The target is 5-hydroxyisourate hydrolase, an enzyme of uric acid breakdown. Its site spans several strands, nearby loops and part of a helix, mixing nonpolar patches with charged side chains.

Target sequence: MAGRLTTHVLDTAQGRPAAKLVISLWRLEGSDRRHLKTVKTNEDGRTGEPLLAAEEMQSGTYELLFAIGTYFIEQGLTGAPAPFLDEVPVRFRIADVNAHYHVPLLTSPWAYSTYRGS

The binder is an antibody Fv, with VH and VL each numbered sequentially.

Starting design: VH: EVQLVESGGGLVQPGGSLRLSCAASGFTFSSHYMNWVRQAPGKGLEWVGQIFTSVVSYTTHYAESVKGRFTISRDDSKNSLYLQMNSLKTEDTAVYYCARLSLMTLDFDYWGQGTTVTVSS VL: DIVMTQTPLSLSVTPGQPASISCKSSQSFPNGYTQLVFNWVLQKPGQSPQRLIYESSERASGVPDRFSGSGSGTDFTLKISRVEAEDVGVYYCMQVYRSPTFGQGTKLEIK

This is the structural model for those sequences.
């Protein structure tokens, strides 16, 4: 019924959800970036509750920041202290506050994909 | 070994300015979010502000009590965090700590020893 | 801002007895796995603050297993099963779900 923002992170190198991966949510306001929240994915690679619940939905430009470098270092798949993909930003627009925006990430140490899902 | 060492504290009059530094070593400074936390004499911990990484253009956020007066910056080439404090008030008297936010655990996993700022006339 | 309210603010405990500290947030945190943004910090007398519990229930390295953390939603608890003299200090809860905030602190003393 009401709109929400959700995500889901899949570890494509290991073929499983990316658990305990840090995500931060930002709203862009002109030249400023406003940090809204930081969470970690659960064992299913999801946040458990929406990143934005219905009462938090506002139109505008948003950015999800995925800490995939730290995640893959912990997984033992990246050996360097400065991984190739470190923090990955995904910028998108929320226009309809009553819509469900699902913004998942498919990621490996060297590549990622995102899309608007459902 | 991770180390955080604050410096620059001292005595300053109300309305004055002071710049604190935090020298970091033993970790990749540029990949970590850094924070200032203060503690007034006999009081609890109060978060002052946070600076993020270059990925988000070194965005800063501040507690309401210091907005417009304090500015956090960092120099990743020098592994250094800074706090510029302007228009100081007596209630800014505190020990100031720098603290590292871990992106693996989402807690302040390392704290410095603190530097003392005294604002009095 | 998310307000963190601790009770009690002061606690006097006979060595070997249990202690419990409560922390209540002004907003709920996501259940289960997403409670990982809630932490406990200890400041021993004359020392800098140090990590104690992260992810609401995970003990930091070197923290004895007599310390345990739990909670969900708005209600979080730190328990010490048998207080020892070395446990003296001020305990703070904190959250990093949004801009970090701390509870008022709970001073633990030995009777």

All structures and binding outcomes here come from computation, and none from measurement. Each round alters the baseline, the best design so far.

## Round 1: Three peripheral positions

What follows from VH Thr28Gln/Ser57Met with VL Val37Trp? The old residues only graze target Pro81, Arg33 and Thr38, respectively.

The score is about level, so the baseline stays. VH Gln28 rests on target Ala82, VH Met57 still grazes Arg33, and VL Trp37 covers target Thr38 and Val39. VL Glu55 loses its salt bridge to target Lys20, which may offset the added packing.

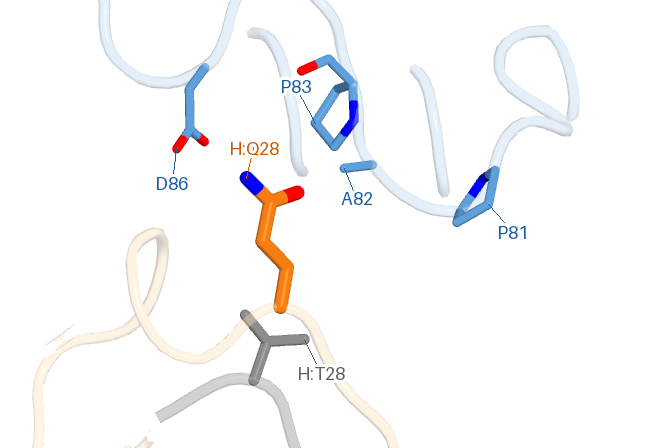
VH Thr28Gln, with the old side chain gray, the new one orange, and target Pro81, Ala82, Pro83 and Asp86 blue. These views use one predicted model apiece and draw its polar contacts as dashes; the description keeps to bonds found in a majority of the models.

## Round 2: The CDR-H2 patch

How does VH Phe52Tyr/Val55Ile/Val56Ala fare? Phe52 lies against target Trp26 and His35, Val55 against target Leu65, Glu87 and Pro89, and Val56 against target Trp26 and Arg33.

By the score it is far inferior, and it is dropped. The binder cannot be placed reliably, so its new contacts are unknown. This largely nonpolar patch may need a close fit, though no single change can be blamed.

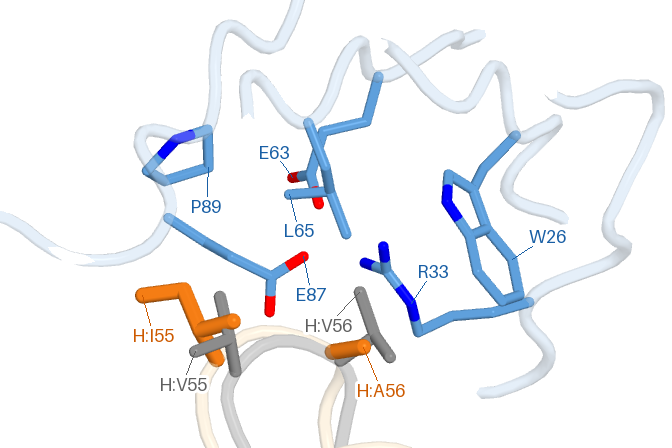
VH Val55Ile/Val56Ala near target Trp26, Arg33, Leu65, Glu87 and Pro89.

## Round 3: Two VL loops

What does VL Val37Phe/Tyr97Val/Arg98Lys do? Val37 brushes target Thr38, and Arg98 sits near the like charge of target Lys37. Tyr97, in CDR-L3, contacts target Lys37 and Val39, hydrogen-bonds to that lysine, and pairs backbones with Thr38.

The baseline is far superior by the score and remains. No dependable pose emerges for the variant. A short valine may fail to replace the tyrosine's contacts, but that change is not isolated.

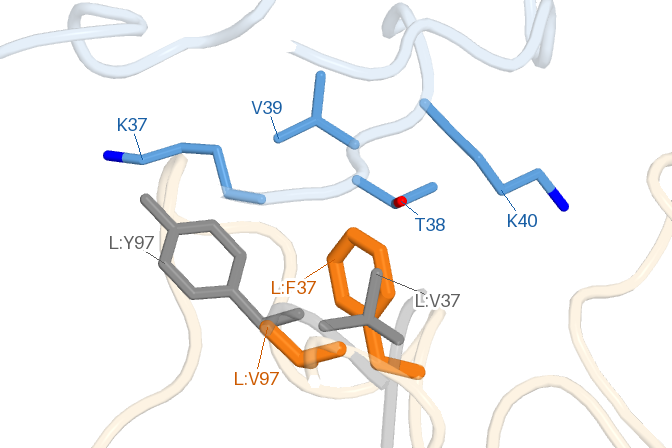
VL Val37Phe/Tyr97Val beside target Lys37, Thr38, Val39 and Lys40.

## Round 4: Moving a charge

What happens with VH Leu103Asp and VL Glu55Tyr? Leu103, in CDR-H3, skims target Val22, Ala67, Thr70 and Glu87. Glu55, in CDR-L2, forms salt bridges with target Lys20 and Lys40.

The pair proves far inferior by the score and is discarded. Its placement is uncertain, but chemistry suggests two costs: tyrosine cannot form those salt bridges, and aspartate brings negative charge toward nonpolar surface and target Glu87.

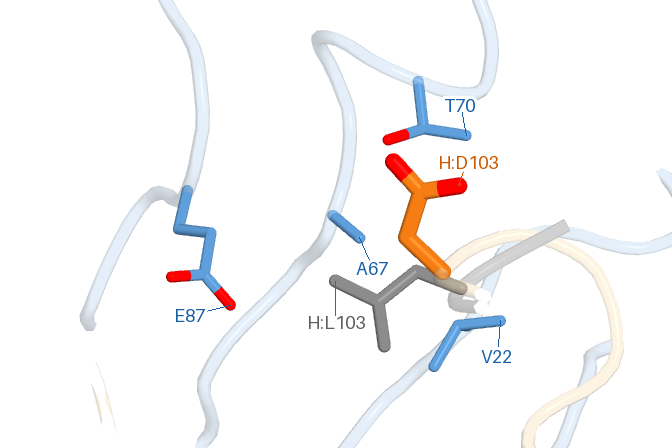
VH Leu103Asp, laid onto the earlier pose, with target Val22, Ala67, Thr70 and Glu87.

## Round 5: Two tyrosines and a threonine

Where does VL Tyr33Phe/Thr34Glu/Tyr97Asn lead? The first two positions, in CDR-L1, have no lasting target contact, while Tyr97 engages target Lys37 through Val39.

It leads to a design far inferior by the score, leaving the baseline intact. No trustworthy pose is available to explain this. Losing the ring at VL 97 is one possible cause.

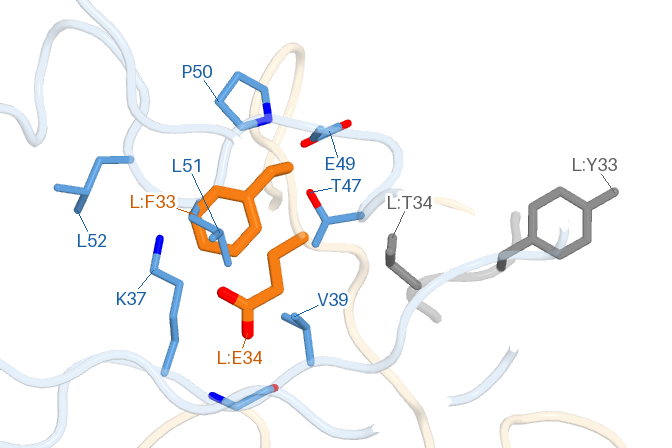
VL Tyr33Phe/Thr34Glu, laid onto the earlier pose, near target Val39, Thr47, Glu49 and Pro50.

## Round 6: Three polar contacts

How do VH Ser31Arg and VL Glu55Tyr/Tyr97Phe compare with the baseline? Ser31 hydrogen-bonds to target Asp86, Glu55 pairs with target Lys20 and Lys40, and Tyr97's contacts include a hydrogen bond to target Lys37.

They are far inferior by the score and are not kept. The binding arrangement is unresolved. Disturbing three polar contacts together plausibly costs too much, even with a ring retained at VL 97.

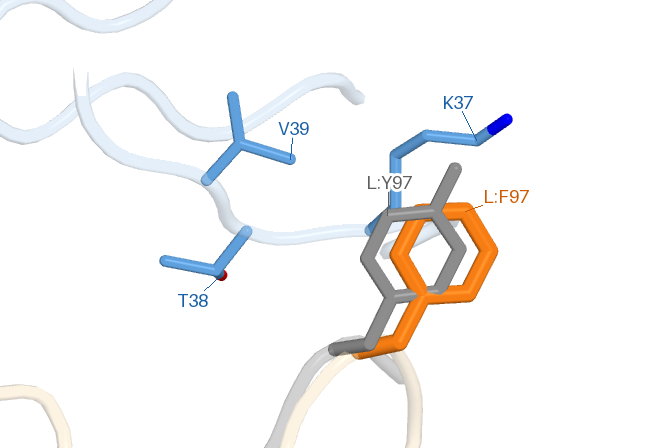
VL Tyr97Phe, laid onto the earlier pose, with target Lys37, Thr38 and Val39.

## Round 7: Two rings and a lysine

What comes of VH Met104Phe with VL Val37Phe/Ser99Lys? Met104, in CDR-H3, lies on target Thr70 and Glu74, and its backbone hydrogen-bonds to target Lys40. Val37 grazes target Thr38, and Ser99 has no regular partner.

This design is superior by the score and becomes the baseline. VH Phe104 keeps the methionine's contacts, VL Phe37 settles against target Thr38 and Val39, and VL Lys99 stays unengaged. Fuller packing by the rings may help, although the credit cannot be divided.

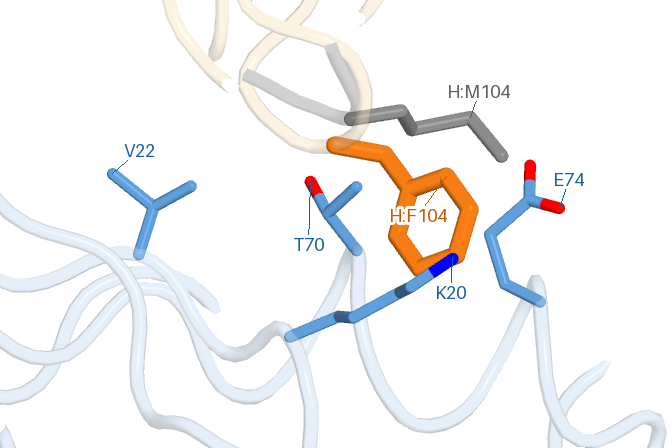
VH Met104Phe among target Lys20, Val22, Thr70 and Glu74.

## Round 8: A CDR-L3 proline

Does VL Pro100Thr matter? The proline makes no persistent contact with the target.

The two designs are roughly equal by the score, and proline stays. Threonine also finds no partner, while VH Phe104 loses its packing against target Thr70. The loop apparently tolerates this less rigid residue.

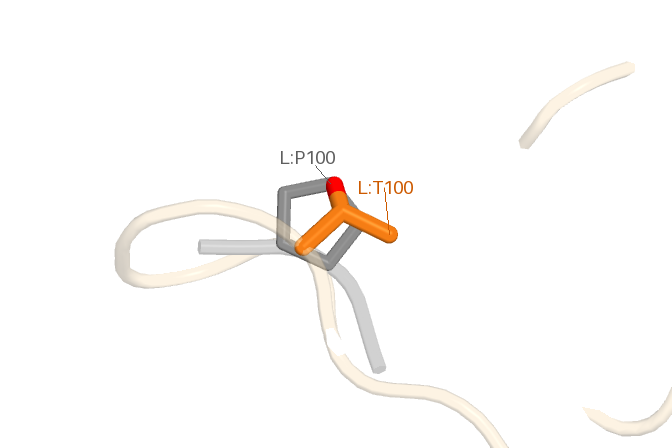
VL Pro100Thr, with no target residue close enough to draw.

## Round 9: A leucine isomer

What is the effect of VH Leu106Ile? This CDR-H3 leucine nestles against target Val22, Thr38 and Lys40.

Isoleucine is inferior by the score, so leucine is retained. The new residue keeps Val22 and Lys40 but loses Thr38. Elsewhere, VH Val56 gains contact with target Leu65, and VH Ser57 loses a hydrogen bond to target Arg33. Branching nearer the backbone probably suits this surface less well.

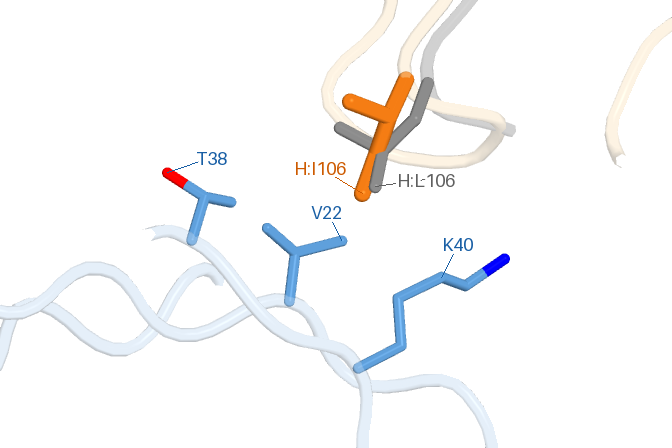
VH Leu106Ile beside target Val22, Thr38 and Lys40.

## Round 10: Smaller CDR-L1 residues

How does VL Tyr33Asn/Gln35Val turn out? In the current baseline, Tyr33 leans on target Thr47 and hydrogen-bonds to its backbone. Gln35 has no stable contact.

The result, superior by the score, is the new baseline. Asn33 only brushes target Val39 and Thr47, and Val35 remains unengaged. These contacts do not explain the gain.

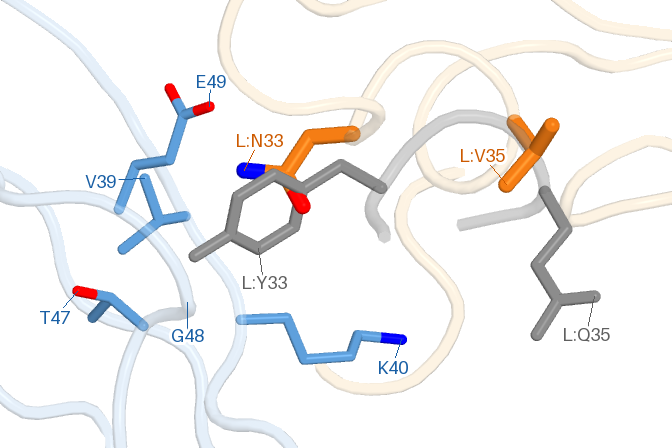
VL Tyr33Asn/Gln35Val near target Val39, Thr47 and Glu49.

## Round 11: A CDR-L3 arginine

What about VL Arg98Ile? The arginine now hydrogen-bonds to the backbone of target Leu36.

By the score, isoleucine is superior, and it is carried forward. It has no consistent target contact, but VH Phe52 regains packing against target His35. Removing positive charge near target Lys37, a neighbour in the starting design, may ease repulsion.

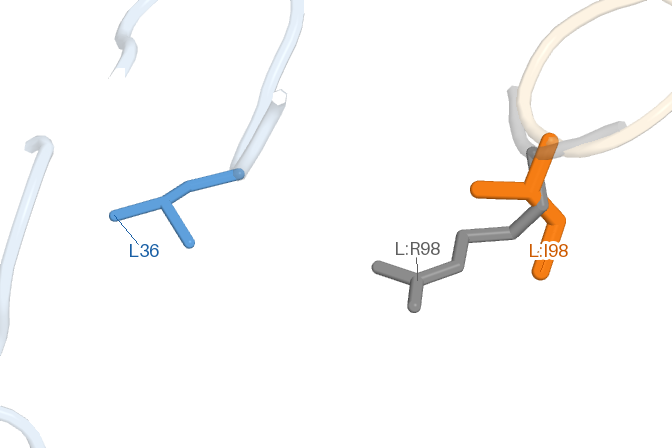
VL Arg98Ile with target Leu36.

## Round 12: Lysine and histidine

What do VH Thr53Lys and VL Tyr97His bring? Thr53 hydrogen-bonds to target Glu87, and Tyr97 now rests on target Thr38.

The score shows a near tie, so neither is adopted. Lys53 forms salt bridges with target Asp86 and Glu87. His97 contacts target Lys37 and Thr38, hydrogen-bonding to the latter's backbone. VH Leu103 gains packing against target Glu87 and VL Asn31 a hydrogen bond to target Lys37, but VH Ser31 loses its bond to Asp86. That loss, plus the cost of stripping water from polar groups, may cancel the gains.

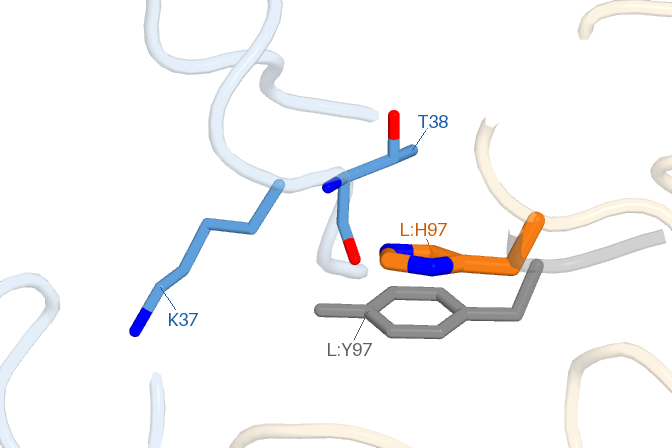
VL Tyr97His beside target Lys37 and Thr38.

## Round 13: Aromatics on both chains

How does VH Phe52Tyr with VL Leu36Val/Tyr97Arg perform? Phe52 contacts target Trp26 and His35, VL Leu36 skims target Lys40, and Tyr97 lies on target Thr38.

It is inferior by the score and is set aside. Tyr52 loses target His35, and Arg97 only grazes target His35, Lys37 and Thr38. Val36 sits more firmly on target Lys40, and VL Asn31 adds a backbone hydrogen bond to target Glu49. The lost aromatic packing may outweigh both additions.

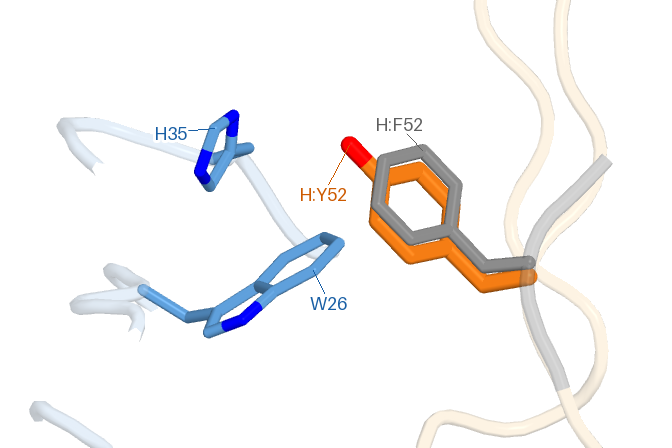
VH Phe52Tyr with target Trp26 and His35.

## Round 14: Across three loops

What results from VH Val56Thr with VL Asn31Ser/Tyr97Lys? Val56 touches target Trp26, and Tyr97 target Thr38. Asn31 lies against target Val39 and hydrogen-bonds to the backbones of target Thr47 and Glu49.

The variant is inferior by the score, and the baseline stands. Thr56 keeps its contact, but VL Ser31 merely brushes target Glu49, and VL Lys97 scarcely reaches target Thr38. The lost VL hydrogen bonds and packing are the likely cause.

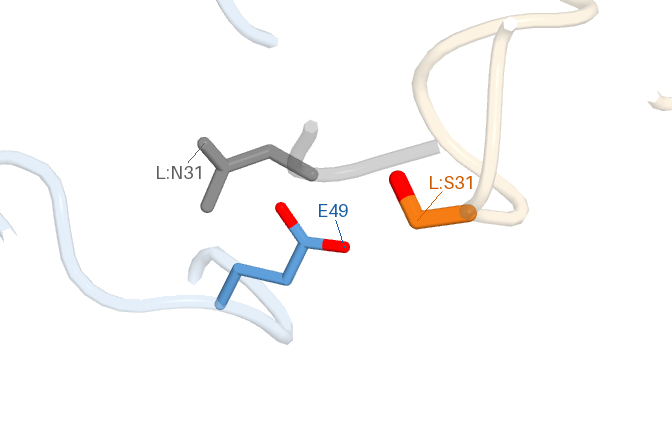
VL Asn31Ser near target Glu49, with the old binder laid onto the new pose.

## What the target favors

The best design comes from round 11 and is far superior to the start by the score. It carries VH Met104Phe and VL Tyr33Asn/Gln35Val/Val37Phe/Arg98Ile/Ser99Lys, and its interface is predicted with confidence.

Final design: VH: EVQLVESGGGLVQPGGSLRLSCAASGFTFSSHYMNWVRQAPGKGLEWVGQIFTSVVSYTTHYAESVKGRFTISRDDSKNSLYLQMNSLKTEDTAVYYCARLSLFTLDFDYWGQGTTVTVSS VL: DIVMTQTPLSLSVTPGQPASISCKSSQSFPNGNTVLFFNWVLQKPGQSPQRLIYESSERASGVPDRFSGSGSGTDFTLKISRVEAEDVGVYYCMQVYIKPTFGQGTKLEIK

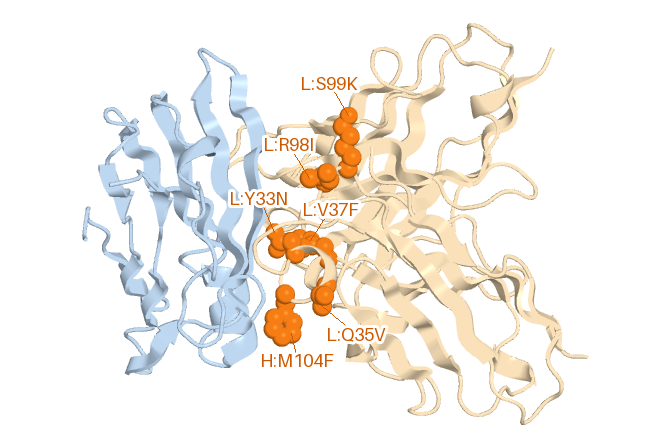
The final complex, with the target pale blue, the binder pale orange and changed side chains as orange spheres.

The predictions favor closely fitted nonpolar side chains: VH Phe52, Val55 and Val56 over target Trp26, His35, Leu65 and Pro89, and VH Leu103, Phe104 and Leu106 against target Thr70, Glu74 and Lys40. Rings at VL 37 and 97 cover target Thr38.

They also favor keeping the polar partners. VH Ser31, Tyr33 and Thr53 hydrogen-bond to the target's Asp86 and Glu87 pair, VL Asn31 and Asn33 bond to target backbone in the final model, and VL Glu55 pairs with target Lys40. At VL 98, uncharged isoleucine is preferred to arginine.

The predictions disfavor isoleucine at VH 106. On the weaker evidence of combined changes, they also discourage tyrosine at VH 52 or VL 55, aspartate at VH 103, serine at VL 31, and nonaromatic residues at VL 97.